Substitutions in a minibinder against the UPF0179 protein C0200_04860

The starting design was a 66-residue minibinder that laid its third strand alongside a strand of the target, the UPF0179 protein C0200_04860 from the TACK group. All structures and binding effects described here are computed estimates that still await experimental confirmation.

Target sequence: MKKPTYISCLLSSHMSERIILVPSYLAHQDESFIFISSASECNKCKHRPACVEGLMPGRVYRIIEVREKTFECSVHGEVKPVKITMSDLRAALPEKIAIEGALVNFPSIKCNDMRKRMYDLCNPPGIKPGDRVLIKKIEGVLGEYEGERLVLCVIRPY

Starting binder sequence: MKVYVKKQPNGSYSLRIEFDDGGTFKVLARPKSKSPSSKITAEELFEGLKEYYPDVEDKIDEIIYE

Co-folded model of the target and the binder:
């Protein structure tokens, strides 16, 4: 079984997993993190050229495998290789567009109480309105909010 | 939500965010400095988080320094 090319891998679902280097304090199975980036400082790191290349700033990732080999990074100190995947998120979607398997643009949903968990379902960390998302599963009805019937979905940013 | 702040042995800071339902995530950042020896400050982590989660300051109930 041969691995796809880099371009093919970036366009296929089996390339959603990748190896990066993370600080040892982050390197735990099932740990989730949001990636923040403003520069390509890993290009100066001599240990791994694919440290964080290809990560999308603002996305949430989950660590699915930790490798115990350690390396030294001038920015992060001790780092370990980990396998990551883009994290599934739970979000509210209008019932009229919530179709399992559909790829939709994430809508702007009016949720008027910023203190409630409902607001975080309408505005989940790691995506913003206009982002394309895959609807993986519909988990139930949330009710009506501002005249819109909402359902709870498991989604993945595309 | 709760935010846990820790200074790591190398002098960089880390953040861990814990939601009311027990879900957590951390922040992985690249420093904005051109210097490869730049340490990641807590302020850089918060500013980066606010860029992608702009309501976060209004949701913090407690900041815990570990």
């Amino acid at each position: 079984m041969k691995k796809p090319t880099y371009i093919s891998c970036l366009l296929s679902s089996h390339m959603s997993e990748r190896i990066i280097l993370v600080p040892s304090y982050l390197a735990h199975q099932d740990e989730s993190f949001i990636f923040i980036s403003s520069a390509s400082e890993c290009n100066k790191c001599k240990h791994r050229p694919a440290c964080v290349e290809g990560l999308m700033p603002g996305r949430v990732y989950r660590i699915i495998e930790v490798r115990e080999k350690t390396f030294e990074c001038s920015v992060h100190g001790e780092v370990k290789p980990v396998k990551i995947t883009m994290s599934d998120l739970r979000a509210a979607l209008p019932e009229k567009i919530a179709i399992e398997g559909a790829l939709v643009n994430f809508p702007s949903i009016k949720c008027n109480d910023m203190r409630k968990r409902m607001y975080d379902l309408c505005n989940p960390p790691g995506i913003k309105p206009g982002d394309r998302v895959l609807i993986k599963k519909i988990e139930g009805v949330l009710g009506e909010y501002e005249g819109e019937r909402l359902v709870l979905c498991v989604i993945r940013p595309y | 939500m709760k935010v846990y702040v820790k200074k790591q042995p190398n002098g960089s800071y880390s953040l861990r965010i814990e939601f009311d339902d027990g879900g957590t995530f951390k922040v992985l950042a690249r420093p904005k400095s051109k210097s490869p020896s730049s340490k990641i400050t807590a302020e850089e982590l918060f500013e980066g988080l606010k860029e992608y989660y702009p309501d976060v300051e209004d949701k913090i109930d407690e900041i815990i320094y570990e």

The backbones of binder Lys26 and Leu28 paired with target Ser32, Ile34 and Ile36. Binder Phe25, Val27, Leu49 and Tyr52 covered the two isoleucines, while binder Tyr53 and Lys59 reached target Asp120. This design served as the first lead, and each candidate was built on and compared with the current lead.

The first candidate changed lysine 26 to glutamate and serine 38 to valine, and its predicted binding was reduced. Binder Glu26 kept the strand pairing but lost the lysine's hydrogen bond to the backbone of target Tyr25 and sat near target Glu31, suggesting charge repulsion. Binder Val38, in a loop, made no lasting contact. The pair was dropped.

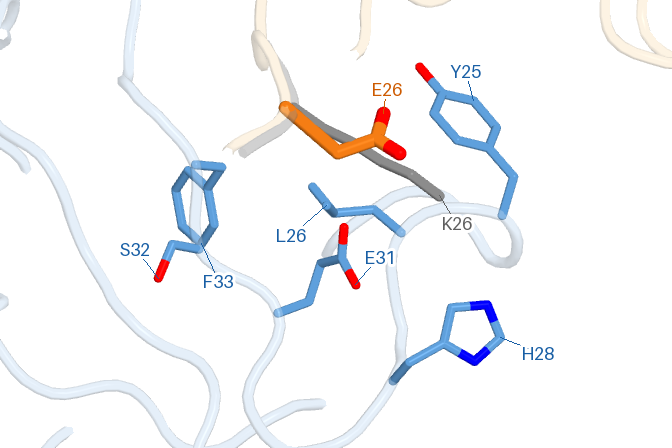
Lysine 26 to glutamate near target Tyr25 and Glu31, with the old side chain gray, the new one orange and target residues blue. Here and below, any dashes link polar atoms that lie close in one sampled model; the text follows the consensus of the predictions, so the two can differ.

Following the loop substitutions alanine 29 to isoleucine and lysine 32 to arginine, the modelled complex was less stable. Both new side chains only grazed the target, and binder Pro31 lost its packing on target Val75. The added bulk may have displaced the loop.

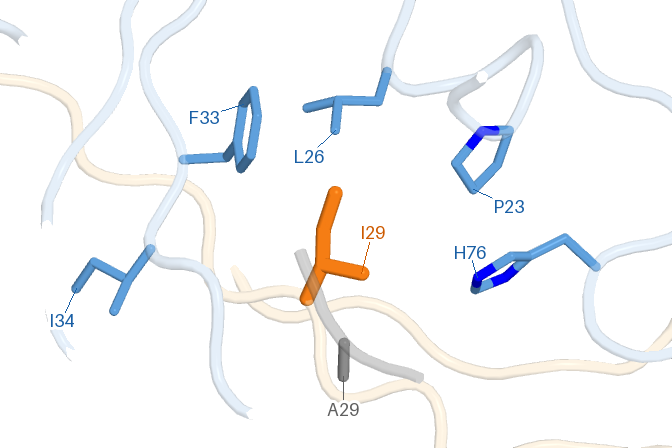
Alanine 29 to isoleucine near target Ile34 and His76, with the old binder superimposed on the new pose.

Changing phenylalanine 25 to tyrosine and proline 36 to glutamate kept predicted binding steady, so neither was adopted. Binder Tyr25 retained the ring's packing on target Ser32, Ile34 and Pro125 and added Val60. Binder loop position 36 had little contact to lose.

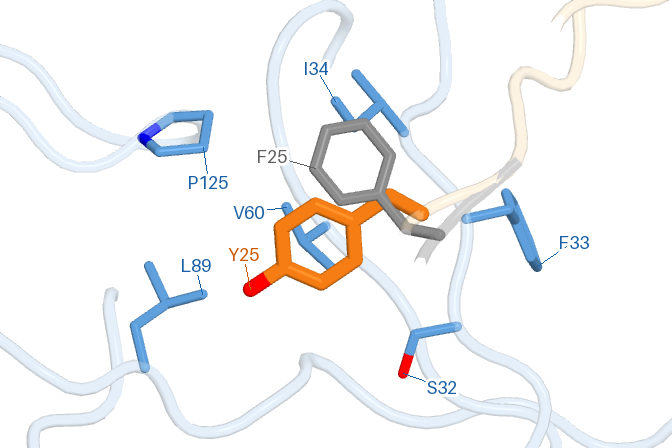
Phenylalanine 25 to tyrosine among target Ser32, Ile34, Val60 and Pro125.

According to the structural model, leucine 49 to phenylalanine left binding essentially unaffected. Either side chain reached from the binder's helix to target Ile34, so the larger hydrophobic group apparently added little. Leucine stayed.

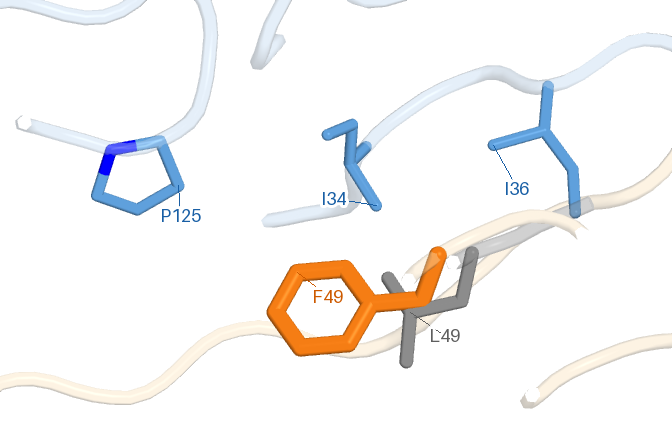
Leucine 49 to phenylalanine beside target Ile34 and Ile36.

Tyrosine 52 to glycine, in the same helix, was predicted to disfavor binding. The tyrosine had covered target Ile36, Pro57 and Gly58, whereas glycine merely brushed Ile36. Losing that surface probably mattered, and glycine can also destabilize a helix.

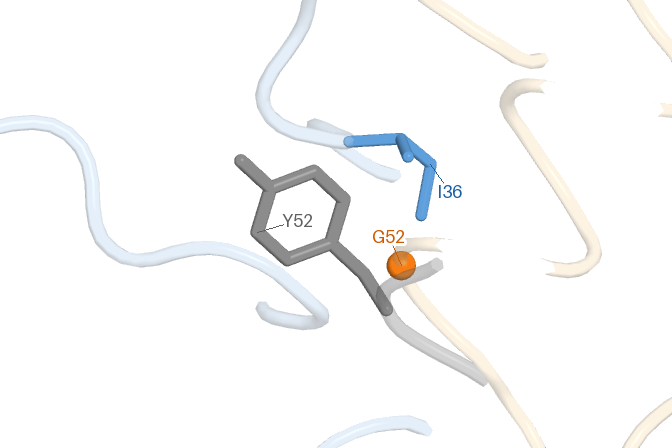
Tyrosine 52 to glycine beside target Ile36, with the old binder superimposed on the new pose.

After serine 33 to alanine and leucine 49 to glutamate, the binder was expected to bind far more loosely, and it could not be placed reliably on the target. Binder Ser33 had hardly reached target Glu41, but binder Leu49 had rested on target Ile34. Putting a charge against that nonpolar surface was the likelier cause, though it was not tested alone.

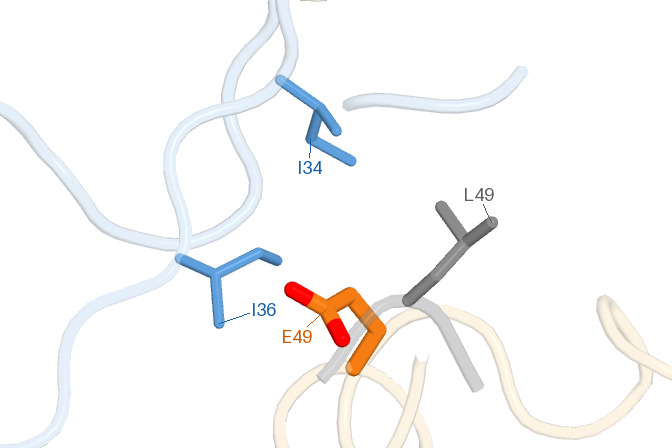
Leucine 49 to glutamate near target Ile34 and Ile36, with the variant superimposed on the earlier pose.

With serine 14 to valine and tyrosine 52 to methionine, predicted binding fell sharply, and the binder's position was again uncertain. Binder Ser14, on the second strand, had lain against target Tyr25. A flexible methionine may have been a poor replacement for the binder's aromatic ring, but either substitution could have been responsible.

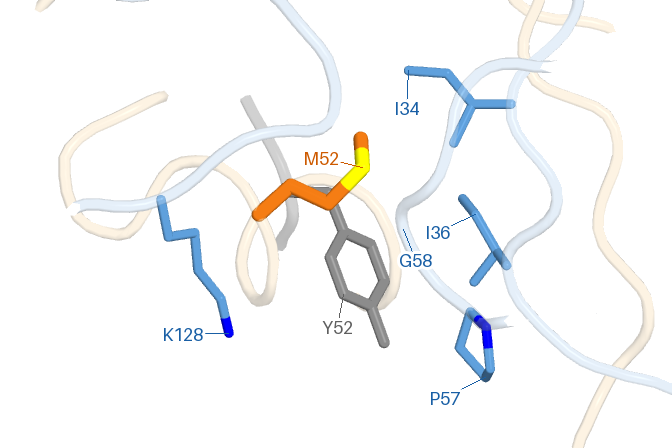
Tyrosine 52 to methionine near target Ile36, Pro57 and Gly58.

Following valine 27 to isoleucine and isoleucine 40 to valine, the complex was computed to be less stable. Binder Val27 had sat on target Ile34 and Ile36, and binder Ile40 had skimmed target Val75 and His76. With no dependable pose, the contacts could not explain why such conservative changes hurt.

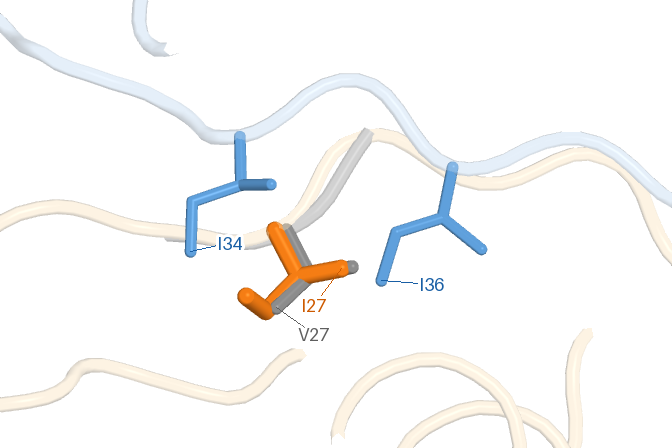
Valine 27 to isoleucine beside target Ile34 and Ile36.

Tyrosine 53 to isoleucine held modelled binding level. This binder loop position lost its hydrogen bond to target Asp120 but kept target Pro125 and gained Ile34, so nonpolar packing may have compensated. The starting design remained the current lead.

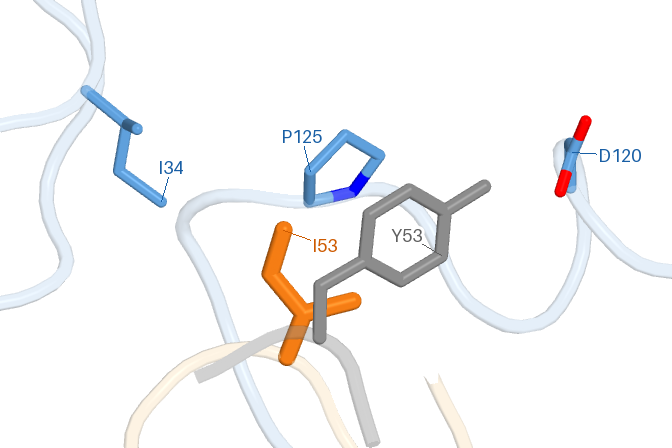
Tyrosine 53 to isoleucine among target Ile34, Asp120 and Pro125.

In the model, lysine 26 to asparagine together with glycine 48 to alanine increased binding. Binder Asn26 preserved the strand pairing, packed on target Leu26 and Phe33, and hydrogen-bonded to target Glu31 and the Ser32 backbone. Unlike glutamate, its neutral amide could donate hydrogen bonds beside an acid. Binder Ala48 added packing from the helix onto target Ile36. Either could have helped, and both entered the current lead.

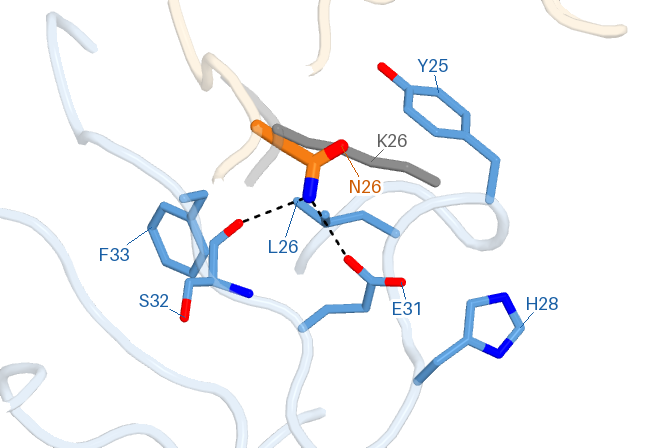
Lysine 26 to asparagine near target Leu26, Glu31, Ser32 and Phe33.

Arginine 30 to phenylalanine and lysine 32 to aspartate, in the loop after the third strand, were predicted to favor binding. The arginine had reached only target Ser37 and Ala39. Binder Phe30 settled among target Phe35, Ala39, Cys42, Val52, Val75 and His76, a largely nonpolar pocket suited to an aromatic ring, and its backbone paired with target Ser37 and Ala39. Where the lysine had made no sustained contact, binder Asp32 hydrogen-bonded to target Ser40, despite nearby Glu41. Both were carried forward, with their separate contributions unresolved.

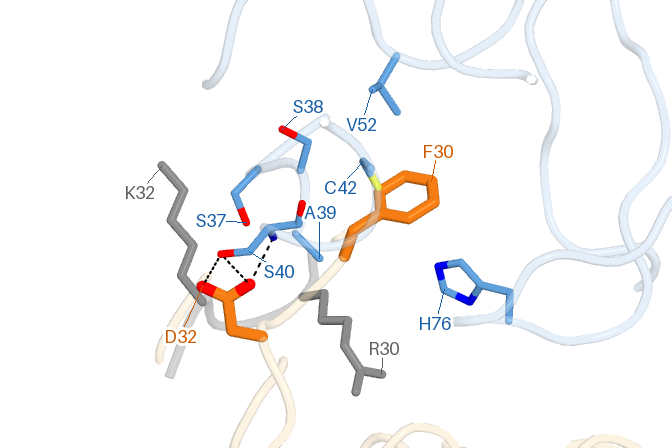
Arginine 30 to phenylalanine and lysine 32 to aspartate near target Ala39, Ser40, Cys42, Val52 and His76.

After tyrosine 53 to histidine, the binder was expected to bind more loosely. Binder His53 lost both the hydrogen bond to target Asp120 and the packing on Pro125. Since isoleucine had been tolerated, the missing packing seemed the more important loss.

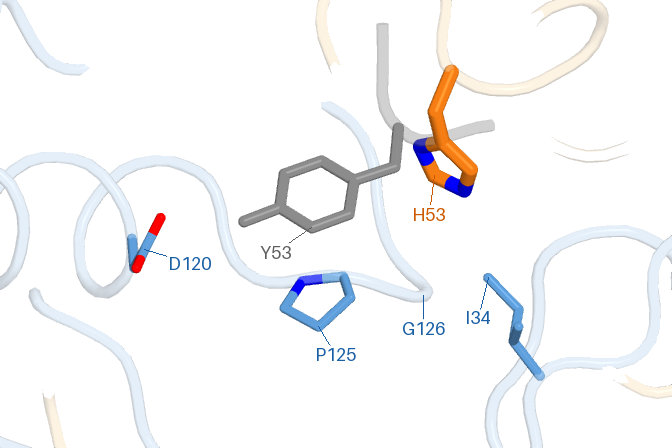
Tyrosine 53 to histidine near target Ile34, Asp120, Pro125 and Gly126.

Predicted binding after lysine 59 to aspartate was about the same, and lysine stayed. A salt bridge from this binder loop to target Asp120 became a like-charge encounter, while binder Asp61 formed a bridge to target Lys116. The original bridge therefore appeared dispensable.

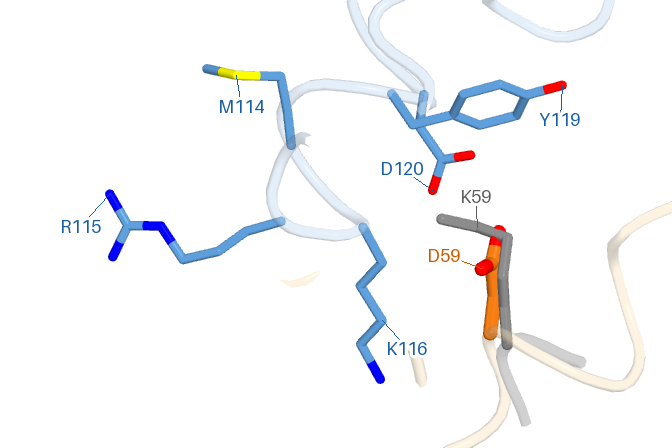
Lysine 59 to aspartate near target Lys116, Tyr119 and Asp120.

Following aspartate 21 to asparagine, the modelled complex was more stable. This binder loop residue gave up a salt bridge to target Arg117 but packed on target Asp120 and Leu121 and hydrogen-bonded to the Asp120 backbone, as binder Asp20 now did too. Removing a negative charge probably let the loop approach the acidic target residue. Asn21 joined the current lead, in which binder Ala48 no longer packed on target Ile36.

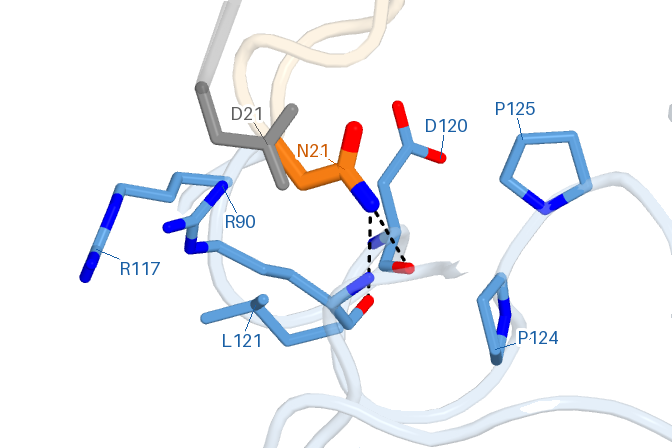
Aspartate 21 to asparagine near target Arg117, Asp120 and Leu121, with the old binder superimposed on the new pose.

The loop substitutions asparagine 10 to serine and lysine 59 to arginine kept computed binding steady and were not adopted. Binder Ser10 lost the asparagine's hydrogen bond to the backbone of target His76. Binder Arg59 packed on target Tyr119, which the lysine now scarcely reached, and formed a salt bridge with target Asp120.

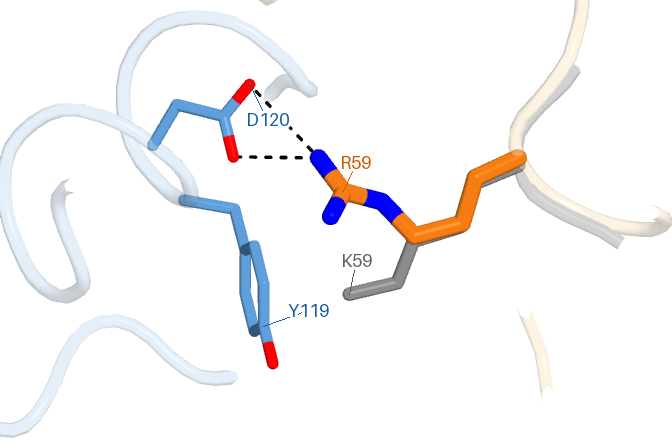
Lysine 59 to arginine beside target Tyr119 and Asp120.

According to the model, lysine 59 to tyrosine decreased binding. The ring packed on target Met114 and Tyr119, but binder Asp20 and Asn21 lost their hydrogen bonds to the backbone of target Asp120. The new packing may have come at that loop's expense.

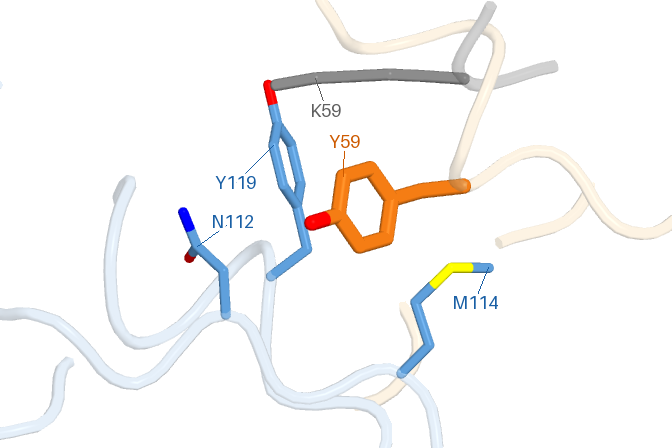
Lysine 59 to tyrosine near target Met114 and Tyr119.

Lysine 59 to arginine alone had a neutral predicted influence, and the current lead stood. Binder Arg59 again reached target Tyr119 and Asp120, so these contacts evidently offered little. By inference, serine at binder position 10 had also cost little.

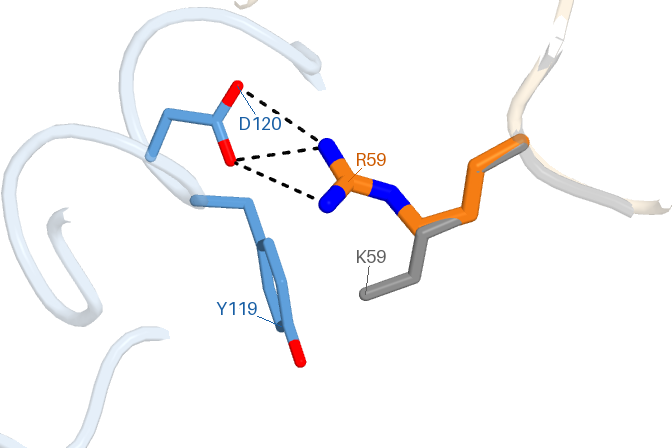
Lysine 59 to arginine, as a single substitution, beside target Tyr119 and Asp120.

After asparagine 10 to serine and leucine 49 to alanine, the binder was predicted to bind more loosely. Binder Ser10 again lost contact with target His76, and binder Ala49 hardly reached target Ile36, where the leucine had packed. Because the serine had been tolerated earlier, the shortened helix side chain was the likelier cause.

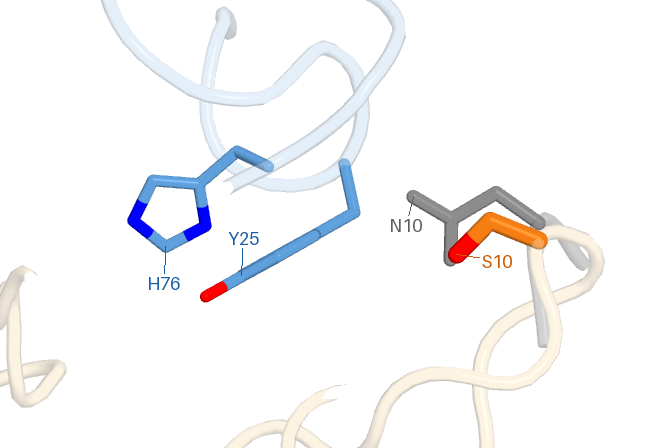
Asparagine 10 to serine near target Tyr25 and His76.

The best design overall carried aspartate 21 to asparagine, lysine 26 to asparagine, arginine 30 to phenylalanine, lysine 32 to aspartate and glycine 48 to alanine. Its predicted binding was far better than the starting design's, and its interface was modelled with confidence.

Final binder sequence: MKVYVKKQPNGSYSLRIEFDNGGTFNVLAFPDSKSPSSKITAEELFEALKEYYPDVEDKIDEIIYE

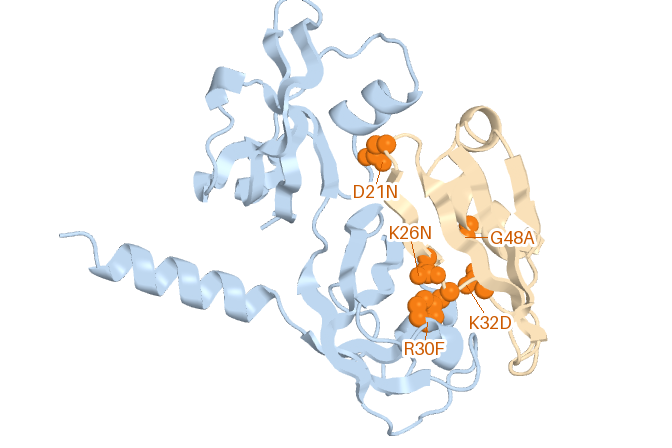
The final complex, with the target pale blue, the binder pale orange and side chains that differ from the start as orange spheres.

The predictions favored a binder strand paired with target residues 32 to 36, with binder Phe25 and Leu28 supplying nonpolar packing and Phe30 filling the pocket by target Cys42, Val52 and Val75. Over target Ile34 and Ile36, they favored a large hydrophobic residue at binder position 49, tyrosine at 52, and tyrosine or isoleucine at 53. The preferred polar contacts came from neutral amides at binder positions 21 and 26, facing target Asp120 and Glu31, and from binder Asp32 at target Ser40. Of the retained substitutions, only Asn21 was tested alone.

The predictions argued against shrinking binder positions 49 or 52, histidine at 53 and tyrosine at 59. On the weaker evidence of paired substitutions, they also discouraged glutamate at binder positions 26 or 49 and extra bulk at 27 or 29. A salt bridge from binder position 59 brought no predicted advantage.